The target is an arthropod sulfhydryl oxidase.

Target sequence: MPGHSASDEDKPCRACSDFKTWAKKQNKVTFTSPNKQPSPRPKDCPLDKDEIGTATWGFLHSMASYYPKTPTNKQSEDMAKFFHIFAQFYPCEPCALDFQADLKKHPPRTESQDALAKWLCERHNTVNVKLGKPVFDCSKVHERWRDGWLDGSCD

Starting minibinder sequence: NERERLLKELADLRRQRAETQKHIQQVQQKIQALQQQIAAMQAAMGGGASEAEQKALGITQRKLKIAKAELGRDQGDLAYIEAEIREVLAQL

Predicted structure:
Amino acid sequence: MPGHSASDEDKPCRACSDFKTWAKKQNKVTFTSPNKQPSPRPKDCPLDKDEIGTATWGFLHSMASYYPKTPTNKQSEDMAKFFHIFAQFYPCEPCALDFQADLKKHPPRTESQDALAKWLCERHNTVNVKLGKPVFDCSKVHERWRDGWLDGSCD
Amino acid sequence: NERERLLKELADLRRQRAETQKHIQQVQQKIQALQQQIAAMQAAMGGGASEAEQKALGITQRKLKIAKAELGRDQGDLAYIEAEIREVLAQL
């Protein structure tokens, strides 16, 4: 069972496109010397754990940035249920168990779009810290996931 | 009972509608303020502008673009909320 959470050695946070490399640290067994790079897999292959992690964070953060600004009680309840159900079925059992435990300590903040986006950013940063990656500035989540950077680099 | 559930849902939707309408007004005011700011910056620059002035104008123009996108999302949310209200009323 790959995807163990215990990866903390000297790993470069290369890109720090903030979130996209967090799962790659977990694949130390697949981290061969730089001079032995495997060929790229075809696009129509199963995702590996790093790719699933990157896609998952991208989806969750986008969902949070487009969540209703002032949700109804039903919407708020359903979003909290979504995260609890999601944690049961995430396809990495140790990852899923870690997230389930984290959800008990830090329940989803579903009372507004801003609360949810910040909450998710904070949960992502706990993973960043465990992996030795830089902490993302959570005041910038809407620029990162919805609006684009103000300097125009996303144009 | 189902009628009581529907009435609670209706009240919640009407609250959400009112908050969305208030936010639309706030965003419209923000758009107007940004447009006035851009016009003032362009007038002050005349035919020549420093690199710093051009950068500040660009940032302000992007804030306007972001605010217009927010208005569009709020207007879409309002339309969705109004459709949900109509659906709940039809079940009552």
């Amino acid at each position: 069972m790959p995807g163990h959470s215990a990866s903390d050695e000297d790993k470069p946070c290369r890109a720090c496109s903030d979130f996209k490399t967090w799962a790659k640290k977990q694949n130390k067994v697949t981290f061969t010397s730089p001079n032995k790079q495997p060929s790229p897999r075809p696009k129509d292959c199963p995702l590996d754990k790093d790719e699933i992690g990157t896609a998952t964070w991208g989806f969750l953060h986008s969902m949070a940035s487009y969540y209703p600004k002032t949700p109804t009680n039903k919407q708020s309840e359903d979003m909290a249920k979504f995260f609890h159900i999601f944690a049961q079925f995430y396809p990495c059992e140790p990852c899923a168990l870690d997230f389930q435990a984290d959800l008990k300590k830090h329940p989803p903040r579903t009372e507004s779009q801003d609360a949810l986006a910040k909450w998710l950013c904070e949960r992502h940063n706990t993973v960043n810290v465990k992996l030795g990656k830089p902490v993302f500035d959570c005041s910038k989540v809407h620029e990162r996931w919805r609006d684009g950077w103000l300097d125009g680099s996303c144009d | 009972n189902e009628r009581e559930r529907l009435l609670k849902e209706l009240a919640d939707l009407r609250r959400q509608r009112a908050e969305t309408q208030k936010h639309i007004q706030q965003v419209q005011q923000k758009i107007q303020a940004l447009q006035q700011q851009i016009a003032a910056m362009q007038a002050a620059m005349g035919g020549g502008a420093s690199e710093a002035e051009q950068k500040a104008l660009g940032i302000t123009q992007r804030k306007l673009k972001i605010a217009k996108a927010e208005l569009g999302r709020d207007q879409g949310d309002l339309a969705y909320i109004e459709a949900e209200i109509r659906e709940v009323l039809a079940q009552l």

All structures and binding outcomes here are computed predictions, not measurements.

Problem: The starting binder is the first working design. Its Leu13 grazes target Thr72, Gln16 hydrogen-bonds to target Thr70 and Gln75, and Arg62 bonds to the target's Leu150 backbone and Asp155. Does Leu13→Gly/Gln16→Phe/Arg62→His enhance predicted affinity?

Solution: No, predicted affinity is diminished, and the edits are dropped. The binder shifts, with Phe16 against target Thr70, Thr72 and Asn73, and His62 bonded to the target's Asp147 backbone. Losing the original polar contacts may outweigh these gains.

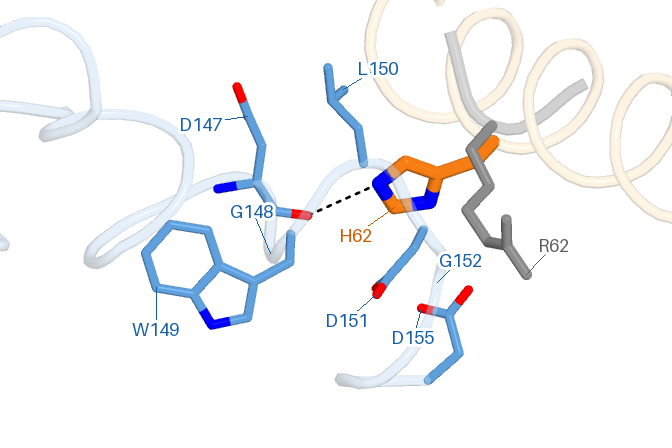
Arg62→His near target Asp147, Leu150 and Asp155, with the old side chain gray, the new one orange and target residues blue. The close-ups each come from a single predicted structure, whose polar contacts are dashed; only those that persist from model to model count as bonds in the text.

Problem: Binder His23 rests on target Lys69, while Ile59 brushes target Leu150 and Lys63 lies against it. Is His23→Glu/Ile59→Phe/Lys63→Trp bad news for predicted binding?

Solution: Yes, predicted binding weakens, so the working design stands. Glu23 forms a salt bridge with target Lys69, and both aromatic rings meet Leu150. However, the binder moves and its Gln16 loses hydrogen bonds to target Thr70 and Gln75, a plausible cost.

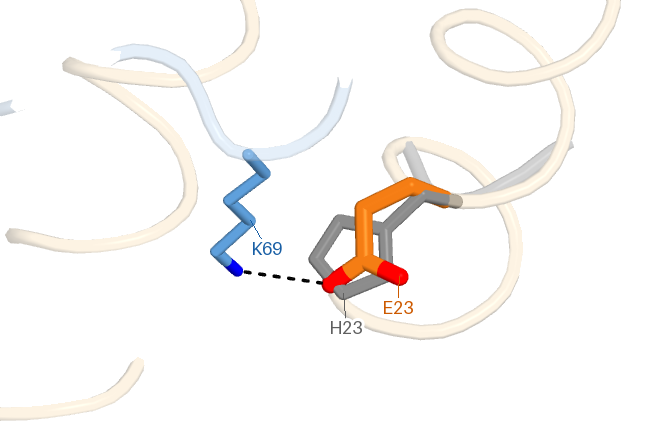
His23→Glu beside target Lys69, with the old binder overlaid on the new pose.

Problem: Binder Ile66 sits against target Asp147, and Glu70 forms a salt bridge with target Lys69. Is the modelled effect of Ile66→Leu/Glu70→Gln on affinity enhancing, neutral or detrimental?

Solution: Detrimental in the model, and neither edit is kept. Leu66 preserves the contact, but Gln70 only skims target Arg146. Removing the charge that pairs with target Lys69 is the likelier cause.

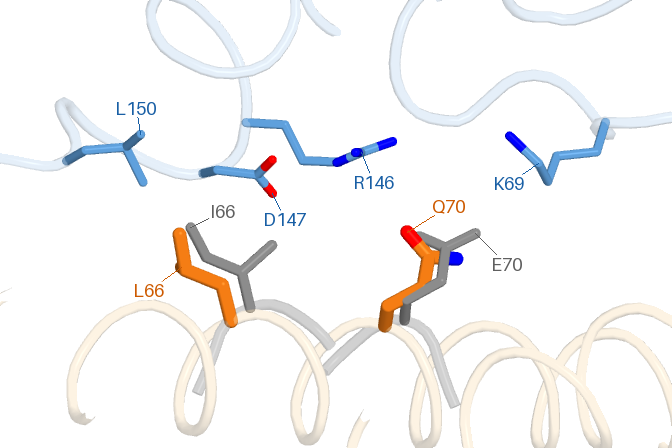
Ile66→Leu/Glu70→Gln among target Lys69, Arg146, Asp147 and Leu150.

Problem: Binder Arg62 pairs with target Asp155, while Arg73 pairs with target Asp147 and leans on Tyr66 and Arg146. Is Arg62→Leu/Arg73→Leu expected to compromise recognition of the target?

Solution: Yes, predicted recognition suffers severely, and the edits are discarded. No reliable binding pose emerges. Leucine offers neither charge nor side-chain hydrogen bonds, so it probably suits these aspartate-bearing patches poorly.

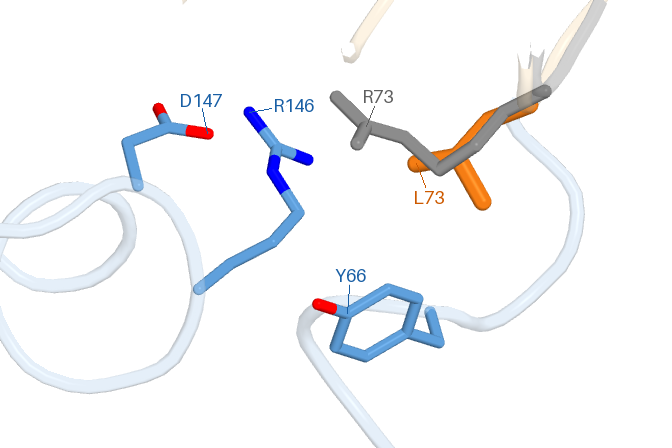
Arg73→Leu near target Tyr66, Arg146 and Asp147, with the variant overlaid on the earlier pose.

Problem: Binder Leu13 grazes target Thr72, Glu19 rests on target Thr70, and Arg73 contacts target Tyr66, Arg146 and Asp147. How would predicted binding shift with Leu13→Trp/Glu19→Ser/Arg73→Tyr?

Solution: It is predicted to weaken, so nothing carries forward. Trp13 meets target Thr72, while Ser19 and Tyr73 hydrogen-bond to target Thr70 and Tyr66, respectively. These additions may not repay the arginine's lost contacts.

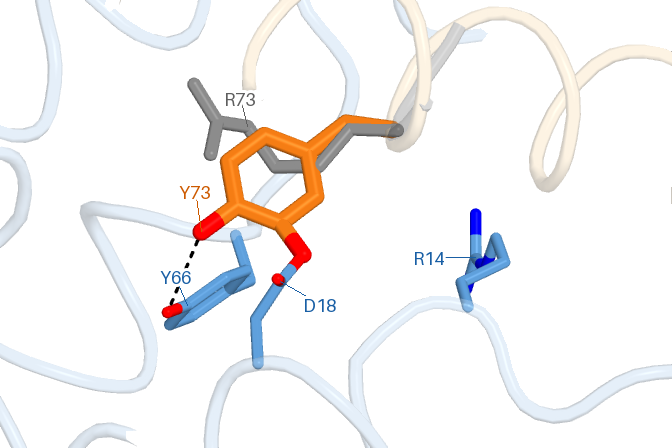
Arg73→Tyr with target Arg14, Asp18 and Tyr66, the old binder overlaid on the new pose.

Problem: Binder Arg73 pairs with target Asp147 but lies near the target's like-charged Arg146, and binder Asp74 just reaches target Lys69. Does Arg73→Glu/Asp74→Leu show enhanced computed affinity over the working design?

Solution: No, computed affinity is diminished, and the pair is set aside. Both new residues contact target Lys69, Glu73 through a salt bridge. The charge reversal may drive the accompanying change of pose, in which binder Gln16 loses its hydrogen bonds.

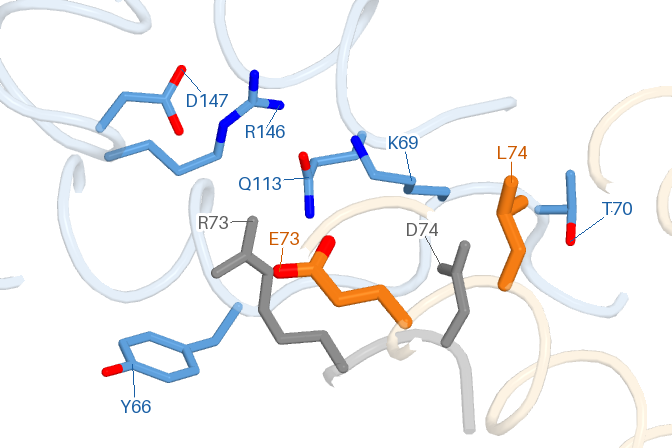
Arg73→Glu/Asp74→Leu near target Tyr66, Lys69, Arg146 and Asp147.

Problem: Binder Gln16 hydrogen-bonds to target Thr70 and Gln75, while Arg62 and Arg73 pair with target Asp155 and Asp147. Is Gln16→Asn/Arg62→Ile/Arg73→Ile bad news for modelled binding?

Solution: Yes, modelled binding is far weaker, and the edits are dropped. The binder cannot be placed with confidence. This resembles the double leucine step, again suggesting a need for polar groups, although shortening Gln16 may contribute.

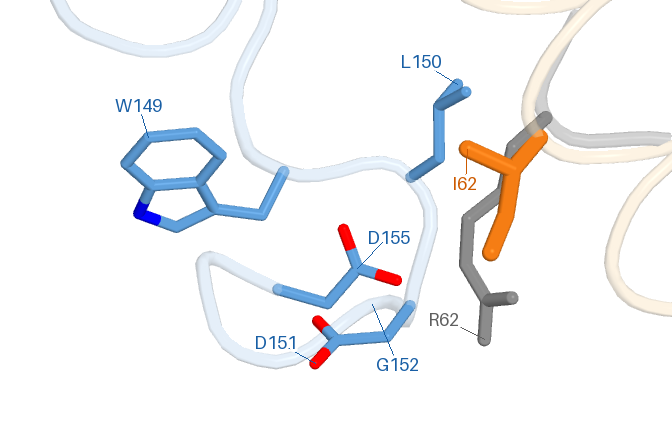
Arg62→Ile near target Leu150 and Asp155, with the variant overlaid on the earlier pose.

Problem: Binder Asp12 hydrogen-bonds to the target's Asn73 backbone, and Glu70 pairs with target Lys69. Is Asp12→Ala/Glu70→Phe enhancing, neutral or detrimental for predicted affinity?

Solution: It is predicted to be strongly detrimental and is not adopted. There is no dependable pose to inspect, but removing an acidic contact from each helix plausibly loosens both.

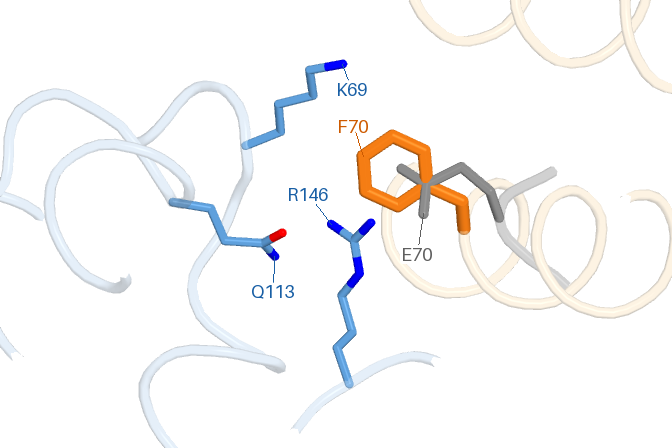
Glu70→Phe with target Lys69, Gln113 and Arg146.

Problem: Binder Glu19 touches target Thr70, Lys63 touches target Leu150, and Arg73 spans target Tyr66, Arg146 and Asp147. Does Glu19→Asp/Lys63→Ile/Arg73→Ile compromise predicted recognition?

Solution: Yes, predicted recognition falls sharply, leaving the working design unchanged. The pose is uncertain even with binder Arg62 intact. An aliphatic residue at binder position 73 is again a suspect, though it is not tested alone.

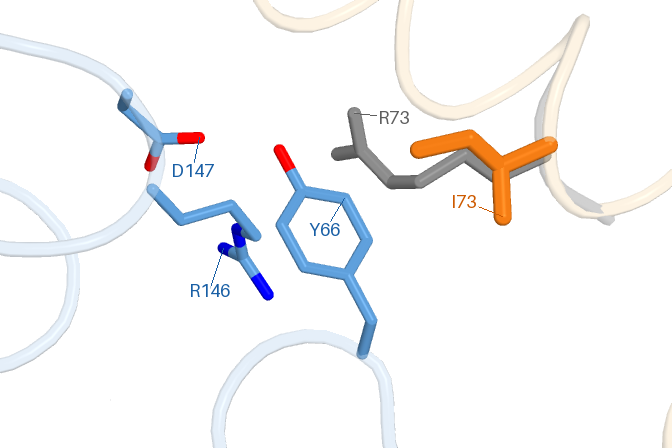
Arg73→Ile beside target Tyr66, Arg146 and Asp147.

Problem: Binder Glu70 pairs with target Lys69, and Arg73 contacts target Tyr66, Arg146 and Asp147. How would modelled binding respond to Glu70→Asp/Arg73→Lys?

Solution: It is expected to weaken, and neither edit stays. Asp70 keeps the salt bridge without the packing, and Lys73 merely brushes target Tyr66. Both charges are conserved, so reach and shape appear to matter too.

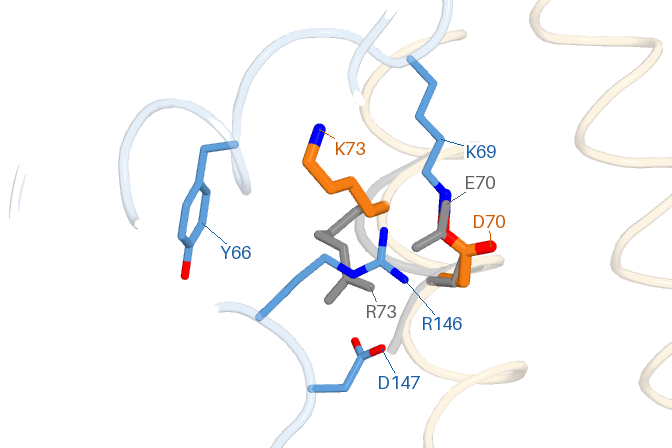
Glu70→Asp/Arg73→Lys with target Tyr66, Lys69, Arg146 and Asp147.

Problem: Binder Glu19 rests on target Thr70, and Arg62 runs along the target's Leu150 loop to Asp155. Does Glu19→Tyr/Arg62→Leu enhance predicted affinity?

Solution: No, predicted affinity is greatly diminished, and both edits are discarded. No trustworthy pose appears, although binder Arg73 remains. Losing the polar hold on the loop may be responsible, but so may the bulky tyrosine.

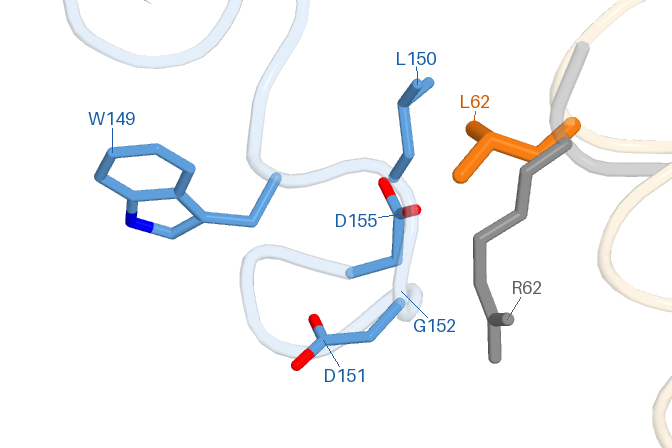
Arg62→Leu beside target Leu150, Gly152 and Asp155.

Problem: Binder Arg62 bonds to the target's Leu150 backbone and Asp155, and Ile66 lies against target Asp147. Is Arg62→His/Ile66→Asn bad news for predicted binding?

Solution: Yes, predicted binding weakens, and the edits are dropped. His62 hydrogen-bonds to target Gly148, Trp149 and Asp155, and Asn66 to the target's Asp147 backbone. However, binder Lys63 leaves target Leu150 and binder Arg73 loses its salt bridge, costs that the new bonds may not cover.

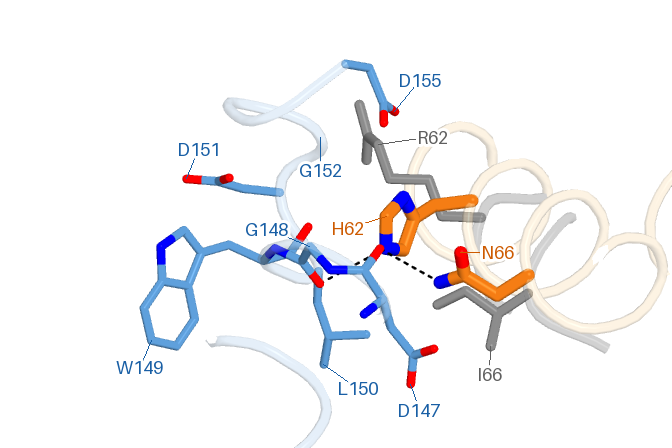
Arg62→His/Ile66→Asn near target Asp147, Gly148, Trp149 and Asp155.

Problem: Binder Thr20 grazes target Thr70, Arg62 bonds to target Leu150 and Asp155, and Lys63 also touches Leu150. Is Thr20→Asp/Arg62→Met/Lys63→Arg enhancing, neutral or detrimental for computed affinity?

Solution: Detrimental by computation, so it is not kept. Asp20 makes no lasting contact, while Met62 and Arg63 lie against target Leu150. As in both His62 variants, binder Lys65 picks up target Asp155, perhaps cushioning the loss of Arg62.

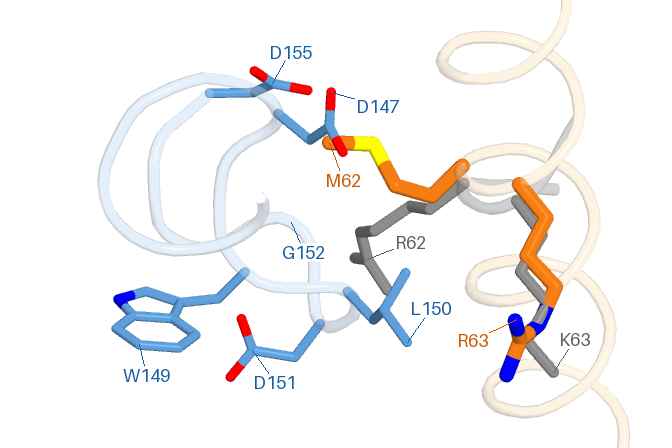
Arg62→Met/Lys63→Arg near target Leu150 and Asp155.

Problem: Binder Asp12 bonds to the target's Asn73 backbone, and Ile66 rests on target Asp147. Does Asp12→Arg/Ile66→Glu compromise modelled recognition?

Solution: Yes, modelled recognition is badly compromised, and the edits are discarded. No pose is reliable. Arg12 may forfeit the backbone bond, and Glu66 may repel target Asp147.

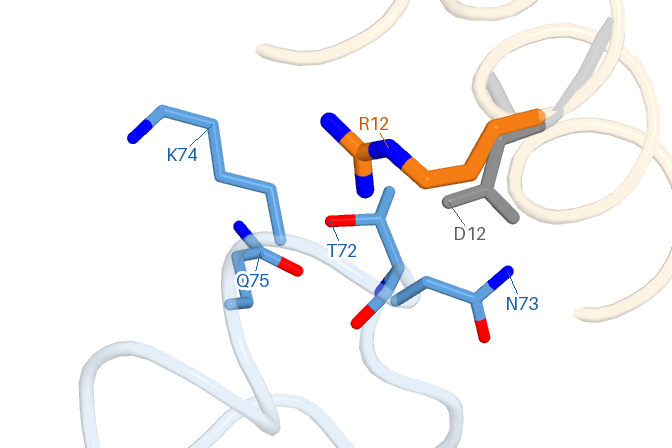
Asp12→Arg near target Thr72 and Asn73, with the variant overlaid on the earlier pose.

Problem: Binder Glu19 touches target Thr70, His23 touches target Lys69, and Gln28 has no regular partner. How would predicted binding shift with Glu19→Gln/His23→Asn/Gln28→Arg?

Solution: It is predicted to strengthen, and this becomes the working design. Gln19 stays against target Thr70, Asn23 hydrogen-bonds to it, and Arg28 remains unengaged. Binder Asp74 settles against target Lys69, while Arg73 loses its salt bridge. The new hydrogen bond may help, though no edit is isolated.

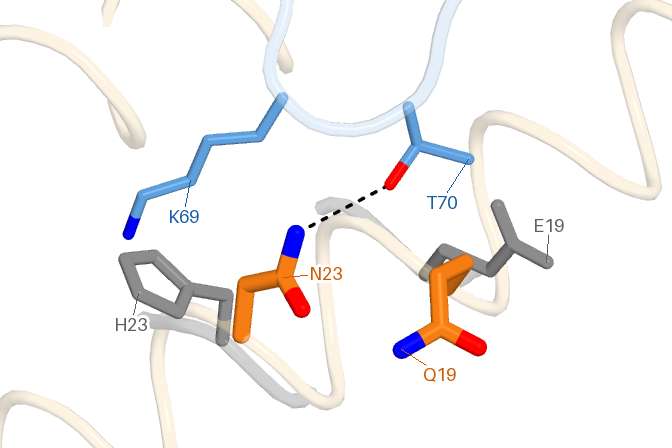
Glu19→Gln/His23→Asn beside target Lys69 and Thr70.

Problem: Binder Gln16 now rests on target Thr70 and Thr72, and Val27 skims target Lys69. Does Gln16→Lys/Val27→Ala enhance predicted affinity over the working design?

Solution: Yes, predicted affinity is enhanced, and both edits carry forward. Lys16 hydrogen-bonds to target Asn73 and the Pro71 backbone, Ala27 makes no lasting contact, and binder Asp77 gains a salt bridge with target Arg14. A long hydrogen-bond donor may suit this loop.

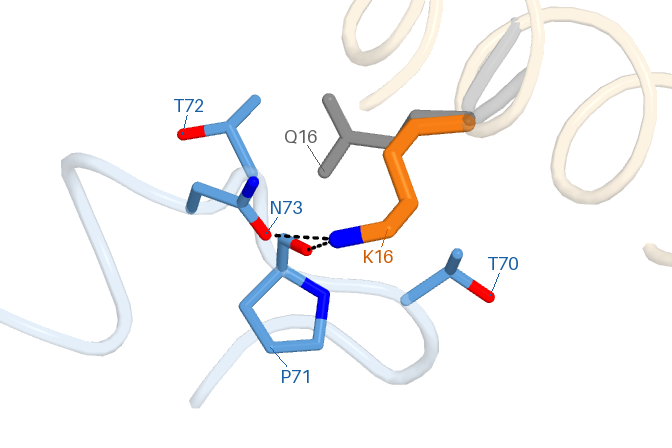
Gln16→Lys with target Thr70, Pro71, Thr72 and Asn73, the old binder overlaid on the new pose.

Problem: Binder Asp74 now pairs with target Lys69, and Tyr80 leans on target Gln75. Is Asp74→Gln/Tyr80→Ile bad news for computed binding?

Solution: Yes, computed binding weakens, so the working design stands. Gln74 still touches target Lys69, but Ile80 scarcely reaches target Gln75. Binder Glu70 also loses its salt bridge, suggesting a cost to leaving the lysine unpaired.

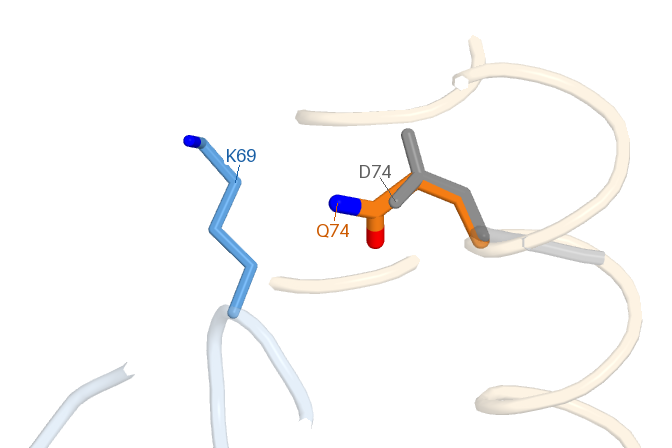
Asp74→Gln beside target Lys69.

Problem: Binder Thr20 grazes target Thr70, Gly72 has no regular partner, and Asp74 pairs with target Lys69. Is Thr20→Tyr/Gly72→Gln/Asp74→Trp enhancing, neutral or detrimental for predicted affinity?

Solution: It is predicted to be strongly detrimental and is dropped. Tyr20 bonds to the target backbone at Lys69 and Thr70, Trp74 lies against that lysine, and Gln72 stays unengaged. Binder Lys16 loses its bond to target Asn73, and Asn23 its bond to target Thr70. The large rings may disturb these neighbours while sacrificing a salt bridge.

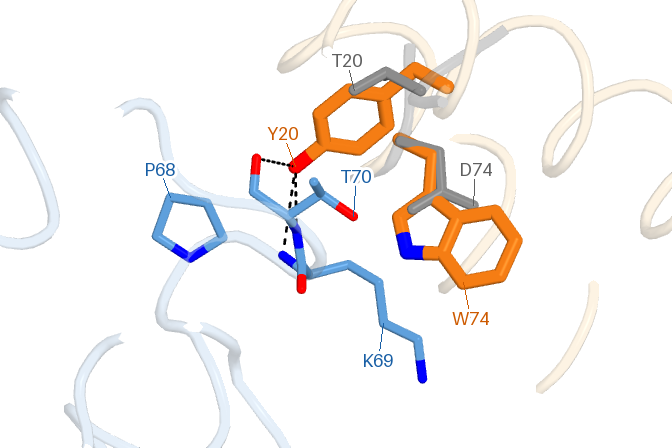
Thr20→Tyr/Asp74→Trp near target Pro68, Lys69 and Thr70.

The best design carries Gln16→Lys/Glu19→Gln/His23→Asn/Val27→Ala/Gln28→Arg. Its interface is confidently modelled, and it is predicted to bind far better than the start.

Final sequence: NERERLLKELADLRRKRAQTQKNIQQARQKIQALQQQIAAMQAAMGGGASEAEQKALGITQRKLKIAKAELGRDQGDLAYIEAEIREVLAQL

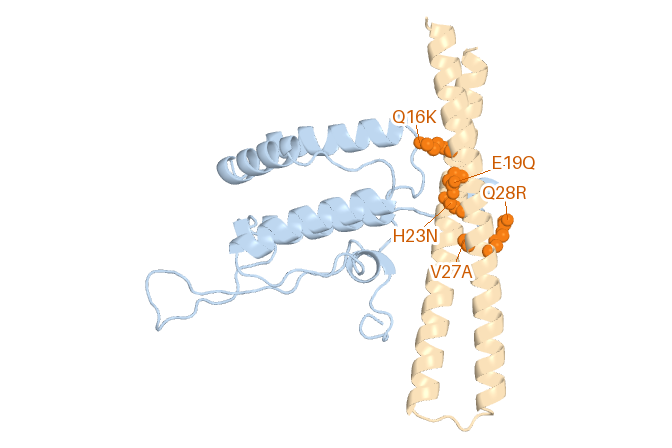
The final complex, with the target pale blue, the binder pale orange and side chains that differ from the start as orange spheres.

On the binder's first helix, the predictions favor polar partners for the target stretch from Thr70 to Asn73: Asp12, a long donor such as Lys16, and amides at 19 and 23. On the second, they favor Arg62 along the target's Leu150 loop and Asp155, Ile66 against target Asp147, and Arg73 against target Tyr66 and Arg146, where its salt bridge appears dispensable. Binder acids complete the interface, with Glu70 and Asp74 facing target Lys69 and Asp77 facing target Arg14.

Because edits come in groups, these preferences are inferences. The predictions argue against leucine or isoleucine at binder positions 62 and 73, against removing the acids at 12, 70 and 74, and against adding aromatic bulk at the expense of existing polar contacts.